Our target is cytidylate kinase from Syntrophorhabdus: MAILTISRQHGSTGKEIGQQIAQDLGFEYIDRQRMLKDLKEAGQDWERLVKDFEEHGPSLWERYDWGFKGFIALLHSMILKYVLKDKVVIIGRGANFLLKEVPYVLKVRFEAPLETRIQYVVERDSIDYDTARWFIQKLDRESAAYVKSVFHKDWGDPKAYDMVINTGAQSNGVIKNSIKEALADKERFNTEENRREMALWSVAADIRASIMTNPKIQTPTLQVEPVGGTIILRGLTHNPAEHNIIEAEARRIAGTIPVKCELHYR

We start from a 75-residue minibinder: GLRELMRRGEELMDEIDENGDDPQSDYNADELKEIAKQLLDLLENYGDEFSEEEKKRAHFIIFMIGAFYIFIMMF

This is the structural model for those sequences.
């Protein structure tokens, strides 16, 4: 089992290299189009949800913020399911931060000097230098802001990655070979114990996603984590009815996996 | 106006759905962010001038842009 996550500065060609590696190894390439499609199909009836909030919901901004948090929970649940399928390349979306404790995932970051990235985008998109520079810097700032908001981490921190590669300094052939060798080495950590732990985290993410997308529940502090084979629910609820809904949904999704409820309400 | 912004937003979402891997999708997603901001501004400042059907559709488009298409900007 080999899993590759890629983070990249915009215009560094890391996406293209990731596609080539997936093709060379026969891995499934999980791009943004695939993620968008899967999220739409996995999500609730989003149109109906928006209508329900119009009748009973708070301000328009609060409805948008709730939808964003629910979307993030669904995205994380989906990323963990991709990891369970084995032999995948996952691009962006902070996957390396989500999967930082999974020892058989290789976490790679691609960088390149700004001037190099500008010239690449100018040629690729047939736009002027100033437009390319502005857009690259905007996309990089937005990526960093997303990672800081969702993960409370620094997107560019080299400690978050197994490898940081400057695409301006190395040939694509050397880069691909280095990544393939590192992937092969990571297979040593693909044990039954580690896969079992990963499966528990996937169930925990499913539980959190189901609860965070329920418009009748507002538990922004909700944490769902496996500890010693038991799924632990933590957080603050607003009333006993909310507490009961969360616990029932968690047990429904967990099936035979033990669930321990440490929710509190005030 | 509101109808033109909604039509443009739907066009851009359709293009991304069909060609999401294409670099053009980054620019389309960036335009969608601006459209969502303008739709929200129109609803907040001139909401009483629009039909309930128009407002429901605009809210749905704003939600779809915010929940799904903004993340296309992540690489």
């Amino acid at each position: 089992m080999a899993i590759l996550t890629i983070s990249r500065q915009h215009g560094s060609t890391g996406k293209e290299i990731g596609q080539q590696i997936a093709q060379d190894l026969g891995f499934e390439y999980i791009d943004r189009q695939r993620m968008l499609k899967d999220l739409k199909e996995a999500g609730q009836d989003w149109e109906r949800l928006v209508k329900d909030f119009e009748e009973h919901g708070p301000s328009l901004w609060e409805r948008y913020d709730w939808g964003f948090k629910g979307f993030i929970a669904l995205l994380h649940s989906m990323i963990l399911k991709y990891v369970l399928k084995d032999k995948v390349v996952i691009i962006g979306r902070g996957a390396n931060f989500l999967l930082k404790e999974v020892p058989y995932v290789l976490k790679v970051r691609f960088e390149a000097p700004l001037e190099t990235r500008i010239q690449y985008v100018v040629e690729r998109d047939s736009i002027d230098y100033d437009t390319a520079r502005w857009f690259i810097q905007k996309l990089d700032r937005e990526s960093a802001a997303y990672v800081k908001s969702v993960f409370h981490k620094d997107w560019g921190d080299p400690k978050a990655y197994d490898m940081v590669i400057n695409t301006g300094a190395q040939s694509n052939g050397v880069i691909k070979n280095s990544i393939k060798e590192a992937l092969a080495d990571k297979e040593r950590f693909n044990t039954e114990e580690n896969r079992r732990e990963m499966a528990l985290w996937s169930v925990a993410a499913d539980i959190r996603a189901s609860i965070m997308t329920n418009p009748k529940i507002q538990t922004p502090t909700l944490q769902v984590e496996p500890v010693g084979g038991t799924i632990i629910l933590r957080g603050l609820t607003h009333n006993p009815a909310e507490h009961n809904i969360i616990e029932a949904e968690a047990r429904r999704i967990a099936g035979t996996i033990p669930v321990k409820c440490e929710l509190h309400y005030r | 106006g509101l109808r033109e912004l909604m039509r443009r937003g739907e066009e851009l979402m359709d293009e991304i759905d069909e060609n999401g891997d294409d670099p053009q999708s980054d620019y389309n997603a960036d335009e969608l962010k601006e459209i969502a901001k303008q739709l929200l501004d129109l609803l907040e400042n001139y909401g009483d001038e629009f039909s309930e059907e128009e407002k429901k559709r605009a809210h749905f488009i704003i939600f779809m842009i915010g929940a799904f298409y903004i993340f296309i900007m992540m690489f």

The site on the target is mostly helical. It has an aromatic patch around Trp46, Tyr64, Phe68 and Phe71, another nonpolar surface at Phe135 and Leu139, and charged residues such as Lys15, Arg32 and Glu142. The binder meets it with its second and third helices, the end of its first, and the loop that follows that first helix. Every structure and every verdict on binding here comes from computation, not measurement.

We begin in the binder's third helix with Phe63→Trp. The phenylalanine rests against the target's Trp46, Val50 and Gly67. This mutant ranks far lower than the start, which remains our working design. It has no reliable bound pose, so we cannot read its contacts, but the larger indole ring may simply not fit.

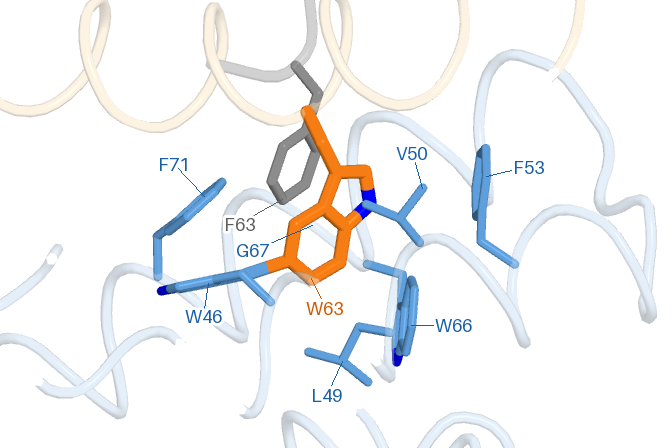
Phe63→Trp, with the old side chain in gray, the new one in orange, and target residues including Trp46, Val50 and Gly67 in blue. Only one of the repeated predictions is pictured each time, with dashes for its possible hydrogen bonds; the text goes by what most predictions agree on, which may be fewer bonds.

Along the same helix comes Phe68→Tyr, at a ring that touches the target's Leu36, Leu39, Lys40, Trp46 and Phe71. The mutant ranks higher and becomes the working design. Of those partners the tyrosine keeps only Leu36, while binder His59 gains a hydrogen bond to target Tyr64 and binder Phe63 reaches target Tyr64 and Phe68. The benefit may come from the way the whole helix settles.

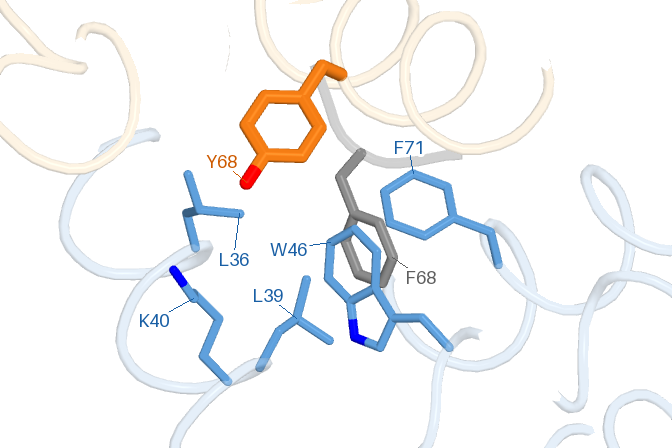
Phe68→Tyr among the target's Leu36, Leu39, Lys40, Trp46 and Phe71.

Now take Glu44→Asn together with Phe63→His. Binder Glu44 has no lasting contact with the target, whereas Phe63 lies against the target's Val50, Tyr64, Gly67 and Phe68. The result is a far poorer predicted binder, and neither mutation is kept. Neither new residue holds a steady contact, and binder His59 loses its hydrogen bond to target Tyr64. The smaller, more polar ring in a nonpolar patch is the likelier cause, though we cannot separate the two mutations.

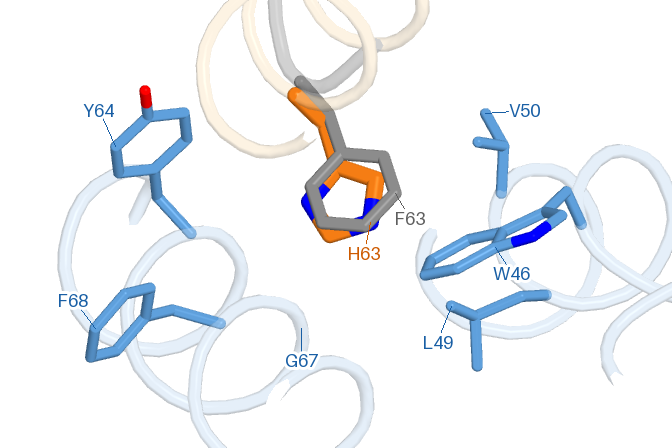
Phe63→His, with target residues including Val50, Tyr64, Gly67 and Phe68.

Asp22→Tyr takes us to the binder's loop, where the aspartate's backbone hydrogen-bonds to target Arg32. This mutant falls far below the working design and is set aside. It cannot be placed on the target with any certainty, so contacts offer no explanation. Aspartate often stabilizes the start of a helix, and perhaps it does so here for the second helix.

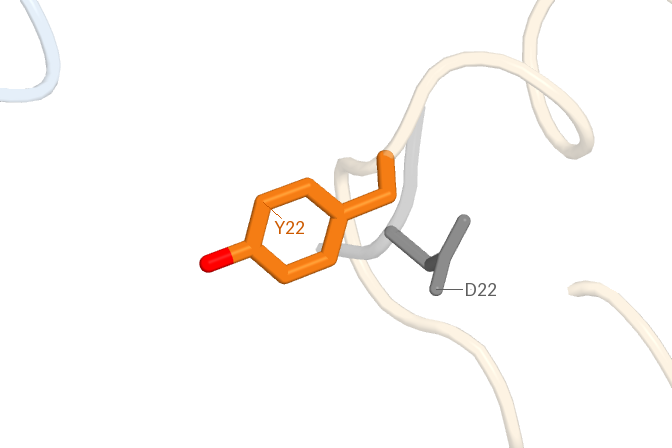
Asp22→Tyr, with no target residue near enough to be drawn.

Within that second helix we have Asp30→Leu. The aspartate touches target Phe135 and forms a salt bridge with target Lys138. Here we get a better predicted binder, and the leucine is carried forward. It gives up the salt bridge but nestles against the target's Phe135, Lys138 and Leu139, while binder Asp21 gains hydrogen bonds to the backbone of target Arg32 and Gln33. A nonpolar side chain probably suits this surface, since even lysine offers a long hydrocarbon stem.

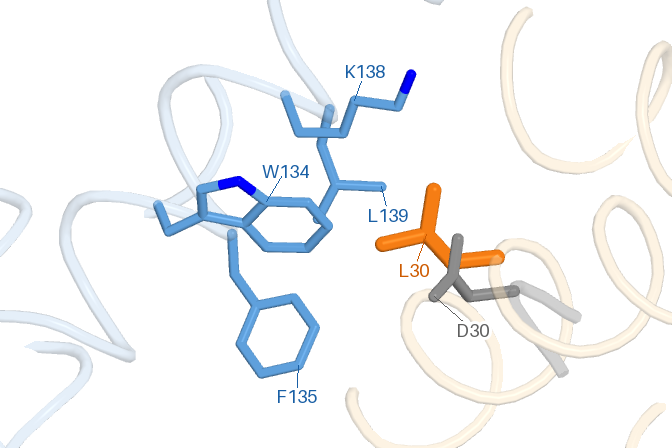
Asp30→Leu beside the target's Trp134, Phe135, Lys138 and Leu139.

Near the binder's tail is Met74→Ala. The methionine side chain touches the target's Ile72, Val150 and Phe151, and its backbone pairs with that of target Arg93 and Gly94. The ranking hardly moves, and we keep methionine. Alanine retains the bond to Gly94 and touches target Tyr146, while binder Phe75 takes over the bond to Arg93. That rearrangement may make up for the shorter side chain.

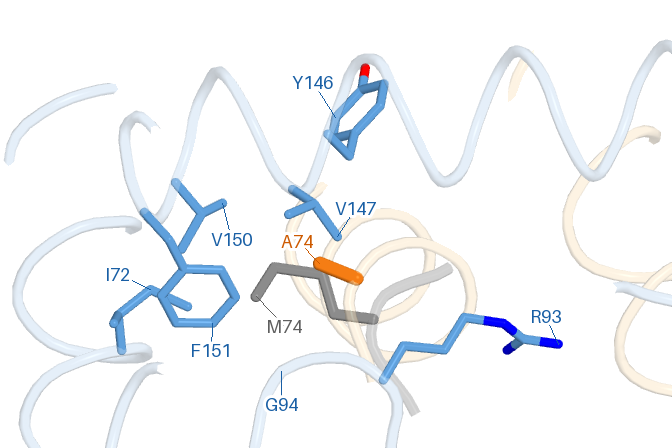
Met74→Ala, with target residues including Ile72, Arg93, Gly94, Tyr146 and Phe151.

What about Lys56→Gln? This third-helix lysine only grazes the target's Glu54 and Glu55. The mutant ranks about level with the working design, which stays as it is. Glutamine hydrogen-bonds to the backbone of target Glu55 and lies against Glu55 and His56. A hydrogen bond may bring little if it merely replaces one to water.

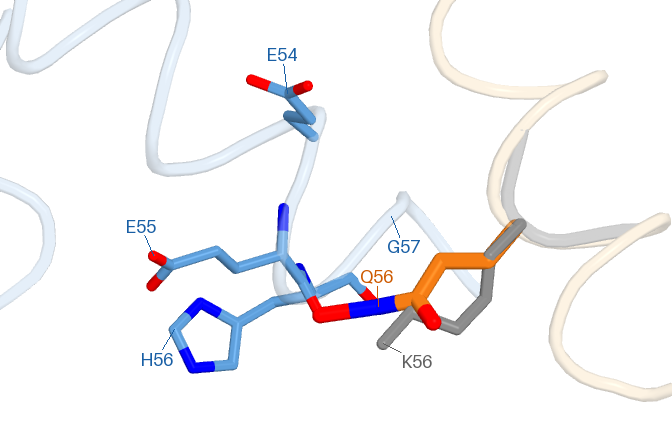
Lys56→Gln next to the target's Glu54, Glu55, His56 and Gly57.

Back in the loop, consider Asp21→Asn. The aspartate makes hydrogen bonds involving backbone atoms with the target's Lys15, Arg32 and Gln33, and sits near the like charge of target Asp31. Predicted binding is about the same, so aspartate stays. Asparagine hydrogen-bonds to Asp31 and keeps the bond to Gln33, but loses those to Lys15 and Arg32. The gains and losses plausibly cancel.

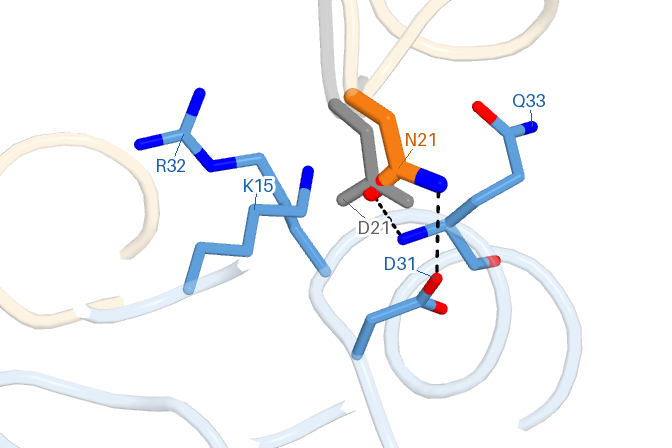
Asp21→Asn among the target's Lys15, Asp31, Arg32 and Gln33.

Glu18→Asp shortens a first-helix residue whose backbone hydrogen-bonds to target Gln33. The rank is essentially unchanged, and the mutation is not taken up. Aspartate makes the same backbone bond, which is probably why side-chain length matters little.

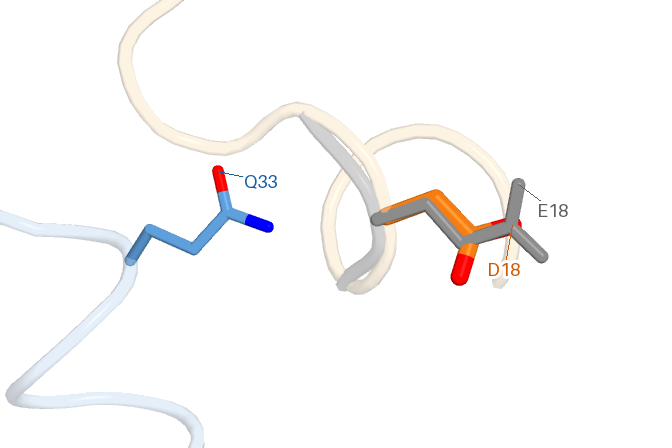
Glu18→Asp near the target's Gln33.

With Leu30→Met we return to the binder residue lying on the target's Phe135, Lys138 and Leu139. The mutant is a comparable predicted binder, and leucine remains. Methionine keeps those partners and also reaches target Trp134. Either nonpolar side chain seems able to cover this surface, where aspartate did less well.

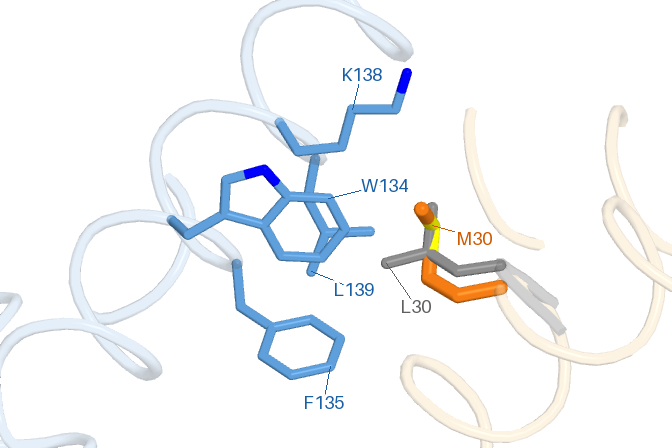
Leu30→Met against the target's Trp134, Phe135, Lys138 and Leu139.

The next mutant combines Gly20→Pro and Ala67→Leu. In the loop, the glycine's backbone hydrogen-bonds to target Arg32, and in the third helix the alanine touches target Phe71. The pair ranks higher, and both enter the working design. Proline keeps the backbone bond and adds packing against the target's Arg32, Gln33 and Leu36, while leucine spans the target's Trp46, Phe68 and Phe71. A stiffer loop and a better-filled aromatic patch could both help, but this mutant cannot apportion the credit.

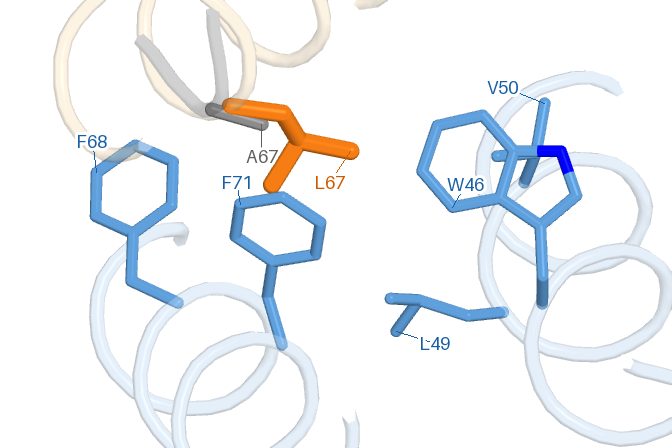
Ala67→Leu, with target residues including Trp46, Phe68 and Phe71.

Another pair is Phe63→Gly with Ile72→Gly. Binder Phe63 now contacts the target's Leu49, Phe53, Tyr64, Gly67 and Phe68, and binder Ile72 meets target Arg32 through packing and a backbone hydrogen bond. This is a much poorer predicted binder, so both original residues stay. Gly63 only brushes target Phe53, and Gly72 scarcely reaches target Arg32 and Arg93. Lost packing and a more flexible helix are both plausible causes, and the share of each mutation is unknown.

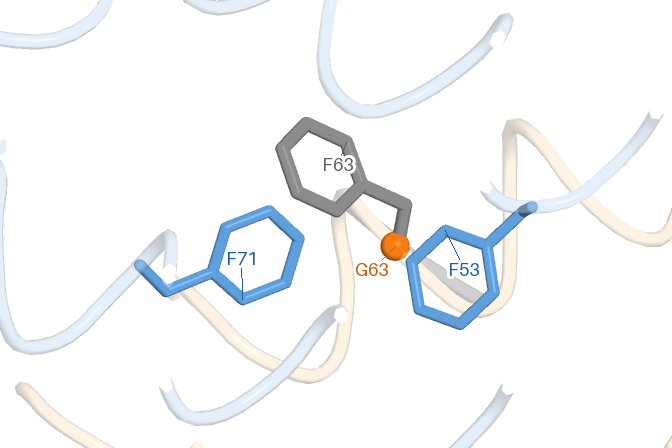
Phe63→Gly, with the old binder laid onto the new pose beside the target's Phe53 and Phe71.

Asp21→Asn now appears again, this time next to binder Pro20. The aspartate still lies near target Asp31, and it has added a salt bridge with target Lys15 and packing on target Arg32. The mutant ranks about the same, leaving the working design untouched. Asparagine preserves the backbone-mediated bonds and trades the salt bridge for a hydrogen bond to Asp31. Removing an attraction along with a repulsion may be an even exchange.

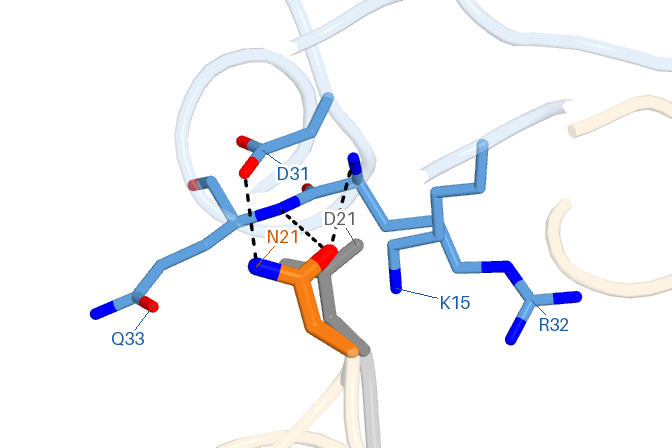
Asp21→Asn, shown with the target's Lys15, Asp31, Arg32 and Gln33.

Arg57→Tyr replaces a third-helix residue that forms a salt bridge with target Glu54. We see no real change in rank, and arginine is retained. Tyrosine makes no persistent contact with the target, which suggests that the salt bridge contributes little.

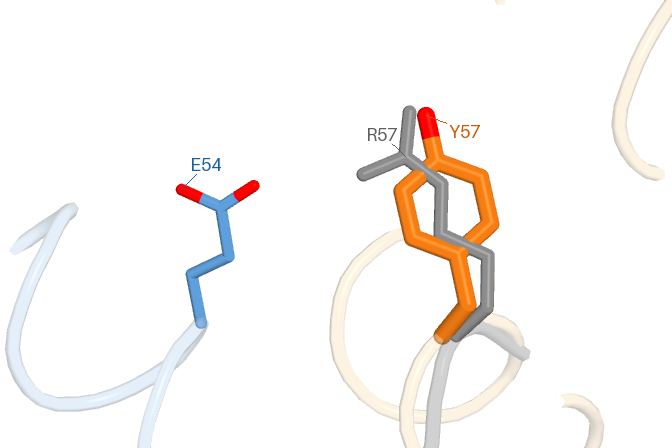
Arg57→Tyr near the target's Glu54.

In Pro20→Thr, the residue being replaced lies against the target's Arg32, Gln33 and Leu36, with a backbone bond to Arg32. The two versions rank about equally, and proline stays. Threonine keeps these contacts and adds hydrogen bonding to Gln33. Proline's rigid ring therefore seems dispensable, at least when another small side chain covers the same spot.

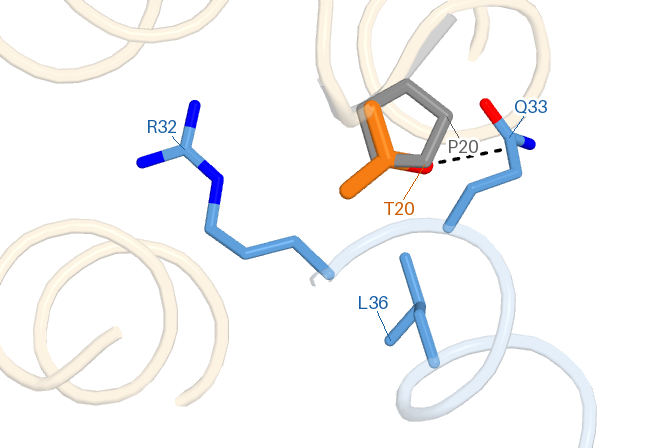
Pro20→Thr beside the target's Arg32, Gln33 and Leu36.

In the first helix, Ile16→Thr alters a residue in only glancing contact with target Leu36. Predicted binding holds steady, and we keep isoleucine. Threonine touches Leu36 just as lightly, so this position probably lies too far toward the edge to matter much.

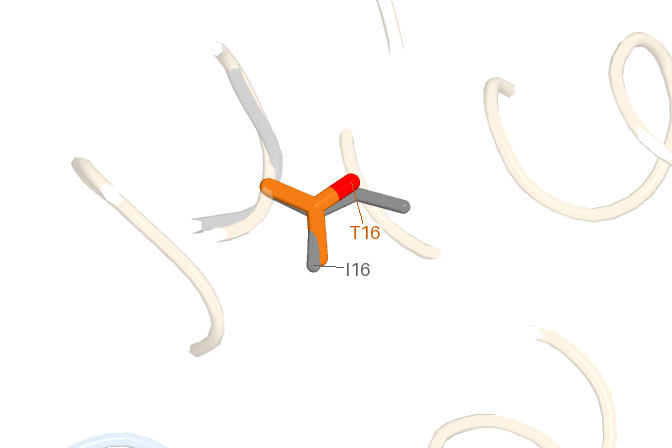
Ile16→Thr, with no target residue close enough to appear.

The best design is thus the working design carrying Gly20→Pro, Asp30→Leu, Ala67→Leu and Phe68→Tyr. It ranks far higher than the start, and its interface is predicted with confidence.

Here is its sequence: GLRELMRRGEELMDEIDENPDDPQSDYNALELKEIAKQLLDLLENYGDEFSEEEKKRAHFIIFMIGLYYIFIMMF

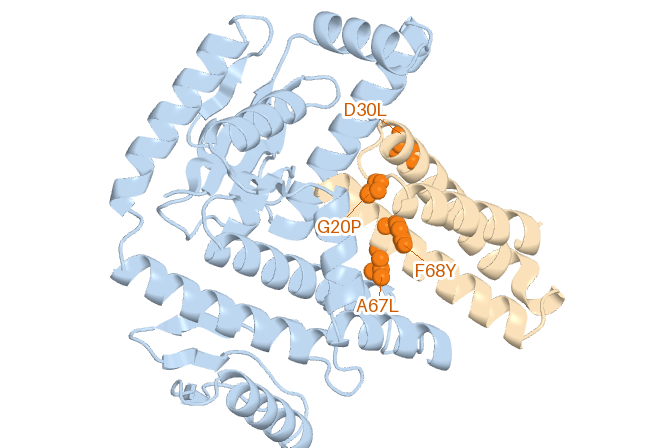
The whole final complex, with the target in pale blue, the binder in pale orange, and side chains that differ from the start as orange spheres.

So what does this target want from a binder? The predictions favor a third helix that lays nonpolar side chains across the aromatic patch, with phenylalanine at binder position 63 and leucine at 67, although that leucine was only tested together with Pro20. They prefer tyrosine to phenylalanine at 68, where the final model shows a hydrogen bond to target Lys40. Binder Ile70, Phe71, Ile72, Met74 and Phe75 extend the modelled interface, though alanine is tolerated at 74.

On the second helix, the predictions favor leucine or methionine over aspartate at 30, facing the target's Phe135 and Leu139. In the binder's loop they accept proline or threonine at 20 and aspartate or asparagine at 21, and they favor keeping Asp22. The substitutions tried at 16, 18, 56 and 57 make little difference. The things to avoid, by these predictions, are tryptophan at 63, tyrosine at 22, and probably histidine at 63 or glycine at 63 and 72, which appear only in paired mutations.